The target is free methionine-R-sulfoxide reductase from Saccharomyces cerevisiae.

Target sequence: MGSSTGFHHADHVNYSSNLNKEEILEQLLLSYEGLSDGQVNWVCNLSNASSLIWHAYKSLAVDINWAGFYVTQASEENTLILGPFQGKVACQMIQFGKGVCGTAASTKETQIVPDVNKYPGHIACDGETKSEIVVPIISNDGKTLGVIDIDCLDYEGFDHVDKEFLEKLAKLINKSCVFK

Starting nanobody, numbered sequentially along the chain: QVQLQESGGGLVQPGGSLRLSCAASGFTVGDKLMSWVRQAPGEGREWVSYISRYVDLAYYADSVKGRFTIARDNVKNTLYLLMDSLKSDDTAVYYCARLTRGGVITPGSPEFYVWGQGTQVTVSS

The predicted pose of the binder on its target:
Amino acid sequence: MGSSTGFHHADHVNYSSNLNKEEILEQLLLSYEGLSDGQVNWVCNLSNASSLIWHAYKSLAVDINWAGFYVTQASEENTLILGPFQGKVACQMIQFGKGVCGTAASTKETQIVPDVNKYPGHIACDGETKSEIVVPIISNDGKTLGVIDIDCLDYEGFDHVDKEFLEKLAKLINKSCVFK
Amino acid sequence: QVQLQESGGGLVQPGGSLRLSCAASGFTVGDKLMSWVRQAPGEGREWVSYISRYVDLAYYADSVKGRFTIARDNVKNTLYLLMDSLKSDDTAVYYCARLTRGGVITPGSPEFYVWGQGTQVTVSS
């Protein structure tokens, strides 16, 4: 019986080397949707999402050093707290309006930062980061639930293709997770 | 009990069009990631298209992109595959499939799907 060596959950992050960027990011979205079906716990879903993001960008040969989430703290409306992530330890709390993550949270607009050294008020949780994308996760009633944050060791690591797909992921997260 | 029943197949000339339907029971098609898969005679199953349950995101295999459209009607609880510009290579049994909990779209993971019985499409000159 050869089926005992069958598919494992870790195989969800095995992306084919033949896929282009749009195809890999589409597979990321569909993998998240399948994994989050019937699961509303945000810790579970965002832990899987951070792993999916990490492995998707590694398969694209984008030299990311951090991929994960900050979530709006329930006890403090204008504070982000560190959520699930891949990479080195990071800042634990970020105020709305401060840094790239805080600006995405307060403006509710995606922040594409081609060079963090040219971004006013950048908060350097890792001094090696050169570029960053932060995408806000917005509830149906317009509140910031959190942010998707991805850091890269190269300049200009992210563009409008990344924005498009990560904004779709943010919408899937809003519809699949209960943050309360 | 979860069931999927495909219909709408038939014989069509190259360049023709068909609309396949998949009637679902035991669940709502809008609540699940749904897909179409086809199998040509003597071949393995090929993923054709799938549609997200939440956002307006659909994926199409390169072989059908621009010619096929996946859609759903939550009132009728039915998934559709609209096929235009059919080619002889599109001849296959077409299956409707629903992704199960905890699964992901991959060609090697049929155990993560609930399948219908299929409908035959034959494109013949």

All structures and changes in binding described here are computed predictions, not laboratory measurements.

Round 1 makes two mutations in the binder, Val55→Ile in CDR2 and Arg101→Ser in CDR3. Val55 rests against the target's Leu172, while Arg101 only grazes its Gly34, Asp37 and Gly38. The resulting complex is predicted to be tighter than the starting one, and both mutations are kept. Ile55 has no lasting contact, but Ser101 settles against Asp37. A small side chain may fit better beside this target loop, though neither mutation can be credited alone.

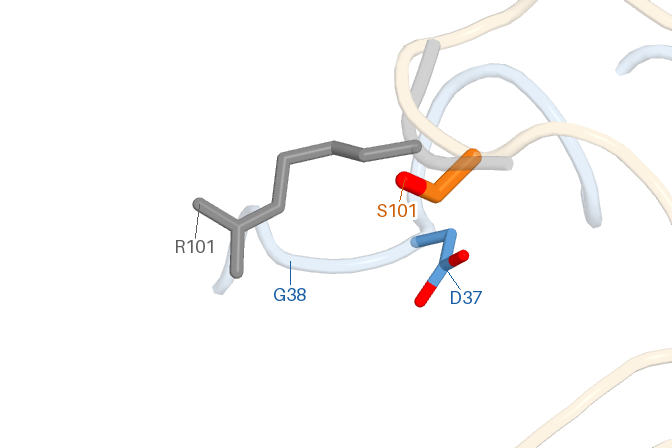
Arg101→Ser beside target Asp37 and Gly38, with the old side chain gray, the new one orange and the target's residues blue. Dashes in these pictures mark polar contacts in a single prediction; the discussion ignores those that don't recur across predictions.

Round 2 tries Thr106→Val in CDR3, where threonine has no consistent partner. This is expected to leave binding about as it was, so threonine stays. The binder shifts and valine meets the target's Phe7, a hydrophobic contact that apparently brings no net benefit.

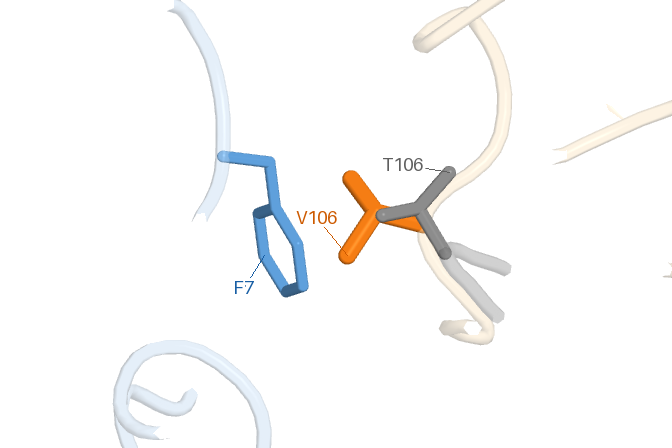
Thr106→Val with target Phe7.

Round 3 pairs Gly103→Gln with Thr106→Ile. Of the old residues, only Gly103 holds the target, through a hydrogen bond between its backbone and that of Gly34. The mutant is predicted to bind much like the best design so far and is set aside. In a shifted pose, Gln103 bonds to target His9 and the Leu35 backbone, and Ile106 lies against Phe7. Again, reaching the target's N-terminal stretch seems to add little.

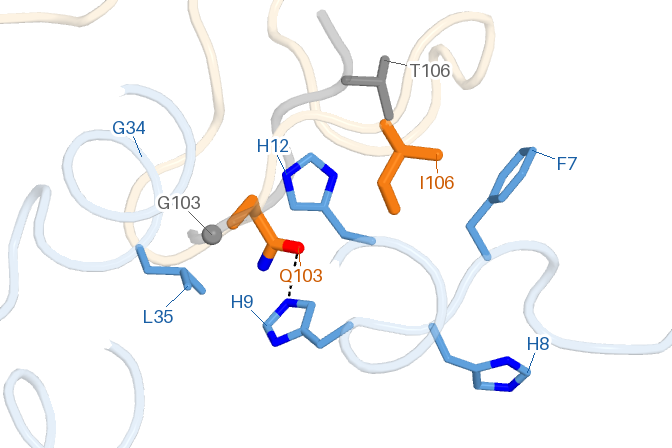
Gly103→Gln and Thr106→Ile with target Phe7, His9, Gly34 and Leu35.

Round 4 combines Tyr54→Leu and Ala58→Ser in CDR2 with Gly103→Gln. Tyr54 lies on the target's Leu172 and Lys175, Ala58 has no stable contact, and Gly103 has its backbone bond. Predicted affinity turns out higher, and all three carry forward. Leu54 keeps both partners, Ser58 remains unengaged, and Gln103 only brushes the target. Elsewhere, binder Ile55 reaches target Lys171, and Ser101 hydrogen-bonds to Asp37. The smaller leucine may seat CDR2 better against the helix, but its effect is not isolated.

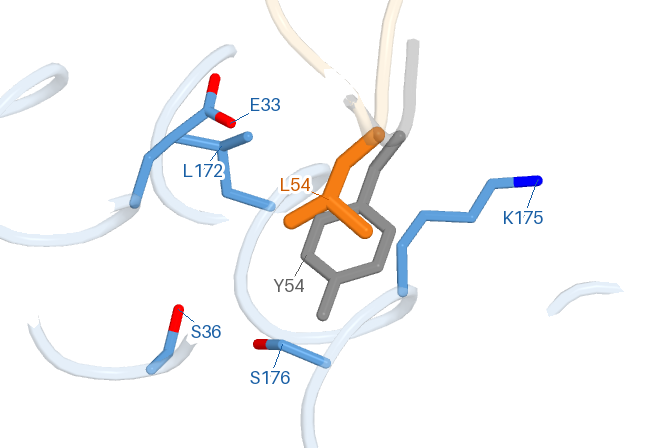
Tyr54→Leu with target Leu172, Lys175 and Ser176.

Round 5 tests Arg53→His in CDR2. Arginine hydrogen-bonds to the target's Glu33 and Ser36 and forms a salt bridge with Asp37. The complex is predicted to be looser, so arginine stays. Histidine engages Glu33 but loses Ser36 and Asp37, probably because a shorter, mostly neutral side chain cannot span this acidic patch.

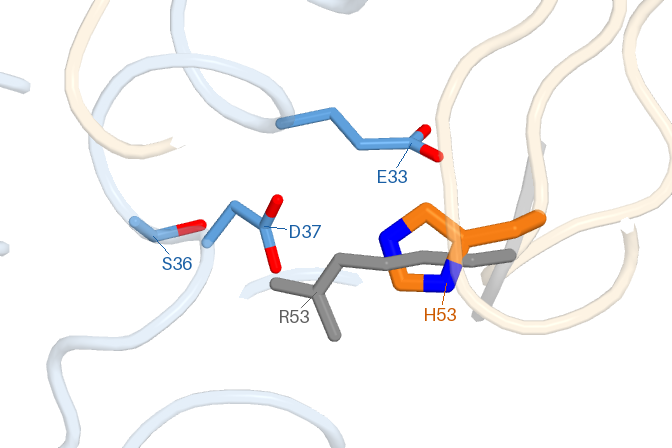
Arg53→His with target Glu33, Ser36 and Asp37.

Round 6 makes Tyr59→Lys in CDR2, replacing a ring that lies against Glu26 and Leu29 on a target helix. This sharply reduces predicted binding and is discarded. No reliable bound structure emerges, so the new contacts are unknown. A flexible, charged chain is plausibly a poor substitute for a broad ring, even with a glutamate nearby.

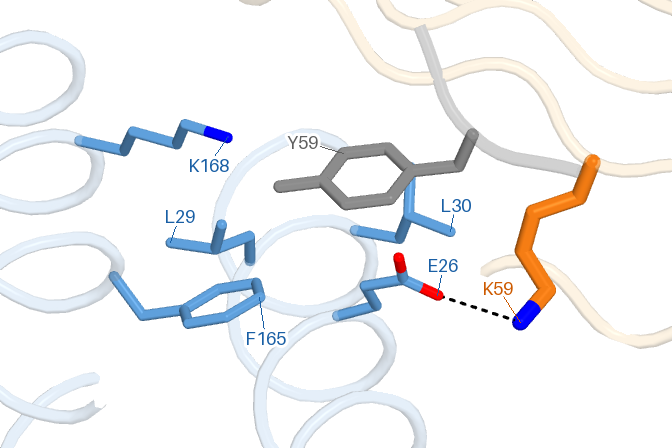
Tyr59→Lys with target Glu26, Leu29, Leu30 and Lys168.

Round 7 introduces Leu54→Pro, Leu57→Ser and Val104→Ile. On the target, Leu54 touches Leu172 and Lys175, Leu57 touches Lys168, and Val104 touches His12 and Leu35. This binder is predicted to hold far more loosely, and none of the mutations is kept. Its placement is too uncertain to read contacts from. Proline may distort CDR2 and serine removes hydrophobic surface, but the three effects cannot be separated.

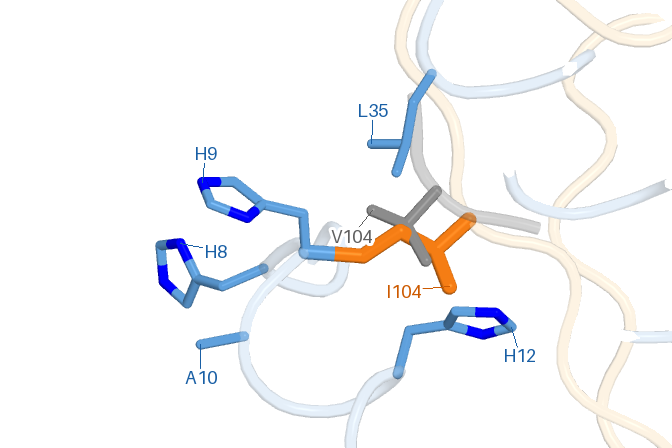
Val104→Ile with target His9, His12 and Leu35.

Round 8 tries Gln103→Lys, where glutamine just skims the target's Gly34 and Leu35. Computed affinity comes out higher, and lysine is adopted. Its backbone hydrogen-bonds to the backbones of both residues. Lysine may help CDR3 lie against the end of the helix, and its charge may suit the acidic surroundings, although no salt bridge appears.

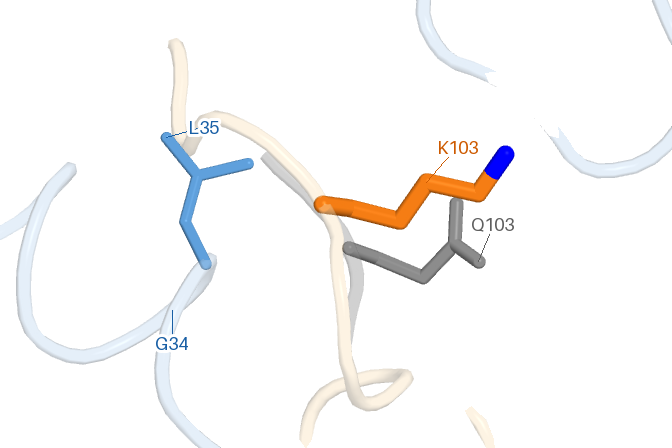
Gln103→Lys with target Gly34 and Leu35.

Round 9 tests Tyr59→Asn, with the ring now covering target Glu26, Leu29 and Leu30. The modelled complex is looser than with the best design so far, so tyrosine remains. Asparagine hydrogen-bonds to Glu26 but leaves both leucines. Together with the lysine result, this suggests that the position needs broad packing more than a polar partner.

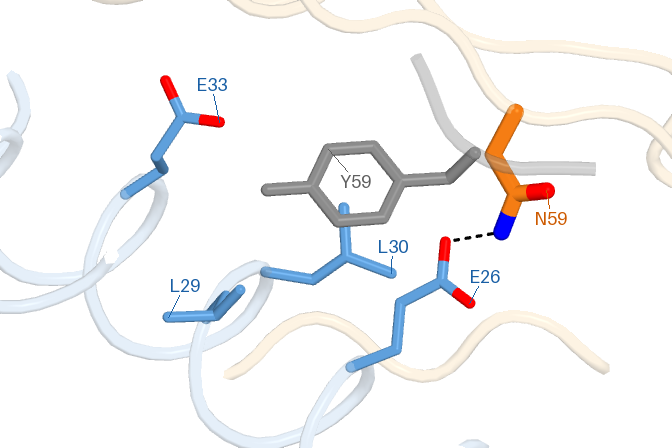
Tyr59→Asn with target Glu26, Leu29 and Leu30.

Round 10 makes Ile105→Phe in CDR3. Isoleucine sits on the target's Leu30, Ser31 and Gly34, with its backbone bonded to Ser31. The mutation boosts predicted binding and is kept. Phenylalanine preserves that bond and lies against Gln27 and Leu30. The ring may cover this part of the helix better, offsetting losses elsewhere that include the salt bridge from binder Arg53 to target Asp37.

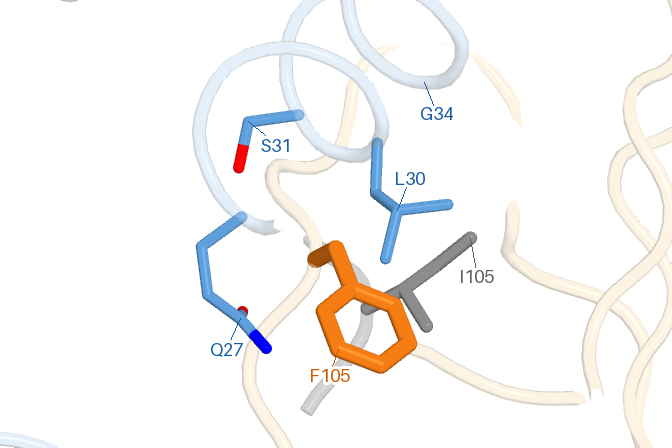
Ile105→Phe with target Gln27, Leu30, Ser31 and Gly34.

Round 11 combines Val104→Ile, Phe105→Val and Tyr113→Phe in CDR3. Val104 touches target Ser31 and Leu35, Phe105 touches Gln27 and Leu30, and Tyr113 has no regular partner. The new binder is expected to bind more tightly, and all three carry forward. Ile104 adds the target's Val13, Val105 rests on Leu30 and Ser31 with the backbone bond intact, and Phe113 stays unengaged. Isoleucine's extra carbon may fill space near Val13, but a joint result cannot show that valine itself beats phenylalanine at 105.

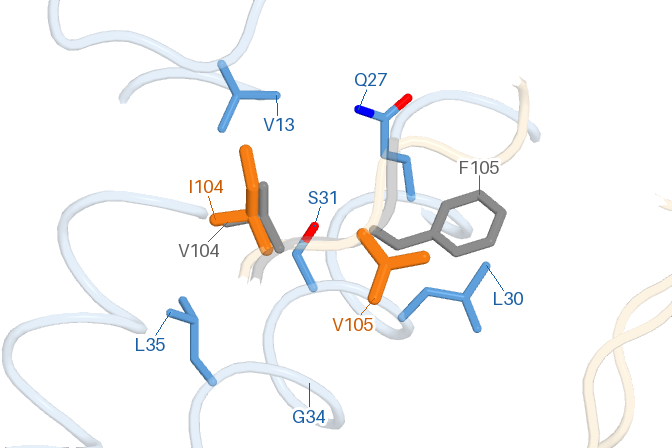
Val104→Ile and Phe105→Val with target Val13, Leu30, Ser31 and Leu35.

Round 12 tries Lys103→Gln, where lysine's only contact is a backbone bond to target Leu35. Predicted affinity turns out far lower, so lysine stays. Glutamine keeps that bond and adds others to target Gly34 and Thr5, so its own contacts do not explain the drop. As in round 8, positive charge may matter.

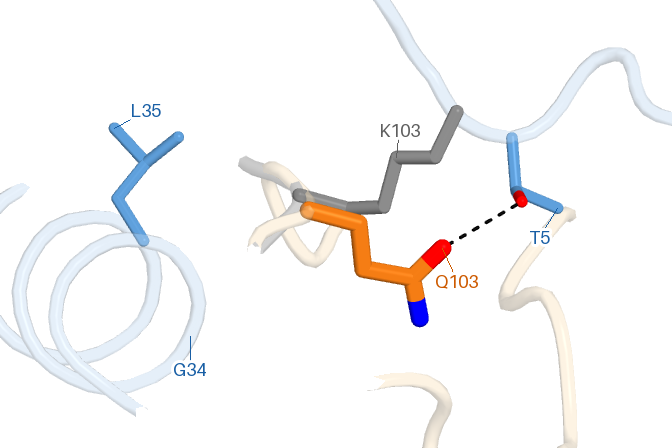
Lys103→Gln with target Thr5, Gly34 and Leu35.

Round 13 pairs Lys32→Tyr in CDR1 with Pro107→Tyr in CDR3. Lys32 forms a salt bridge with target Asp37, and Pro107 leans on Gln27. The complex is predicted to be about as tight as before, and neither mutation is kept. Tyr32 hardly reaches Asp37, whereas Tyr107 spreads over target Leu19, Glu23, Glu26 and Leu30 and hydrogen-bonds to Glu26 and Gln27. The added surface and the lost salt bridge may cancel.

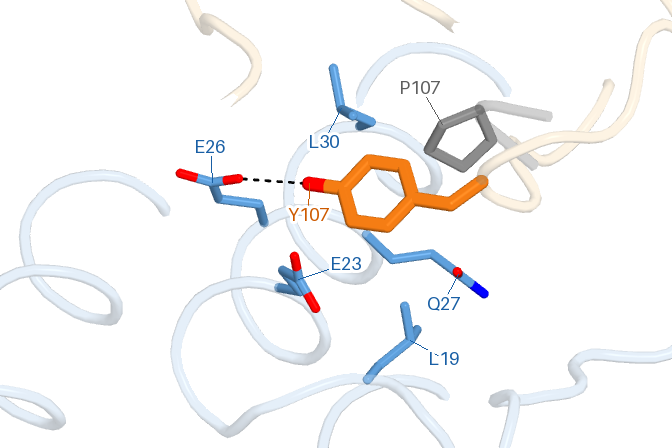
Pro107→Tyr with target Leu19, Glu23, Glu26, Gln27 and Leu30.

Round 14 makes Leu54→Arg and Ser101→Pro. Leu54 nestles among target Leu172, Lys175 and Ser176, while Ser101 hydrogen-bonds to Asp37. The pair greatly reduces predicted binding and is dropped. Arg54 merely grazes Lys175, whose like charge may repel it, and Pro101 touches Asp37 but cannot donate a hydrogen bond. Either change could be responsible.

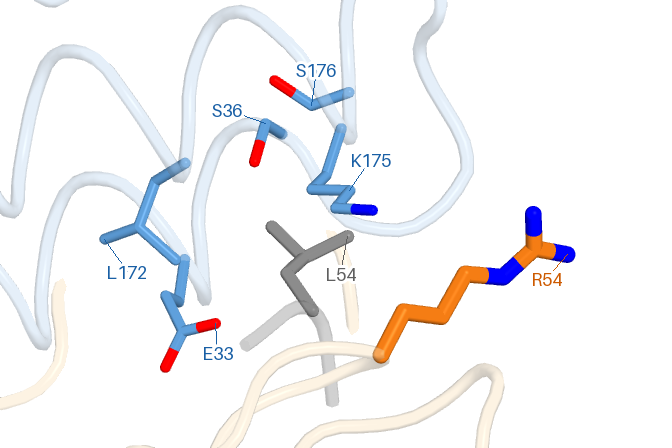
Leu54→Arg with target Leu172, Lys175 and Ser176.

Round 15 introduces Leu57→Ser, Lys103→Gln and Glu111→Asp. Leu57 lies along target Lys168, Lys103 bonds to the Leu35 backbone, and Glu111 has no persistent contact. This binder is predicted to bind much more loosely, and the best design so far stands. Ser57 scarcely meets Lys168, Gln103 keeps the backbone bond, and Asp111 finds no partner. Given round 12, losing Lys103 could suffice, so the cost of shortening Leu57 is uncertain.

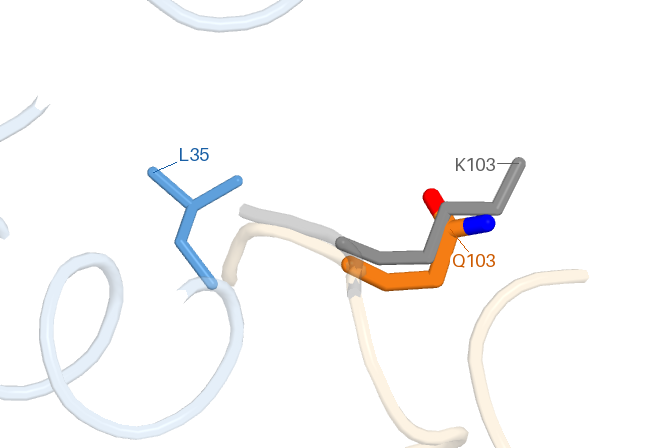
Lys103→Gln with target Leu35.

Round 16 tests Leu54→Ile at the contact with target Leu172, Lys175 and Ser176. Computed affinity ends up far lower, and leucine is retained. Isoleucine touches the same three residues, so those contacts offer no explanation. Branching closer to the backbone may strain the loop or subtly spoil the fit.

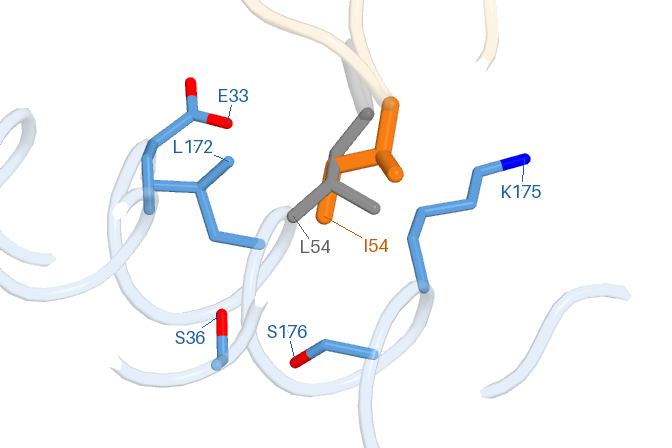
Leu54→Ile with target Leu172, Lys175 and Ser176.

The best design overall comes from round 11 and carries Tyr54→Leu, Val55→Ile, Ala58→Ser, Arg101→Ser, Gly103→Lys, Val104→Ile, Ile105→Val and Tyr113→Phe. It is predicted to bind far better than the starting nanobody, with a confidently modelled interface.

Final sequence: QVQLQESGGGLVQPGGSLRLSCAASGFTVGDKLMSWVRQAPGEGREWVSYISRLIDLSYYADSVKGRFTIARDNVKNTLYLLMDSLKSDDTAVYYCARLTSGKIVTPGSPEFFVWGQGTQVTVSS

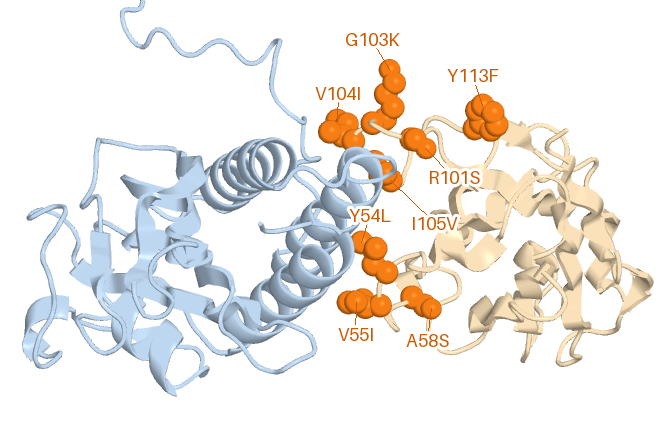
The final complex, with the target pale blue, the binder pale orange and the side chains that differ from the start as orange spheres.

Against this target, the predictions favor a binder that covers the helix around Leu30 with CDR2 and CDR3, while CDR2 also rests on the helix around Leu172. In CDR2, they favor arginine at 53 to span target Glu33, Ser36 and Asp37, leucine specifically at 54, and a tyrosine ring at 59 over Leu29 and Leu30. Aliphatic residues at 55 and 57 complete that surface, though neither is tested alone.

In CDR3, the clearest preference is lysine at 103, within a stretch whose backbone bonds to target Ser31, Gly34 and Leu35. Hydrophobic side chains suit 104 and 105, and a small hydrogen-bond donor appears to suit 101, mostly on the evidence of combined mutations. The predictions argue against histidine at 53, isoleucine at 54, lysine or asparagine at 59 and glutamine in place of lysine at 103, and less directly against proline or arginine at 54. Extra contacts with the target's N-terminal stretch around Phe7 bring no predicted gain.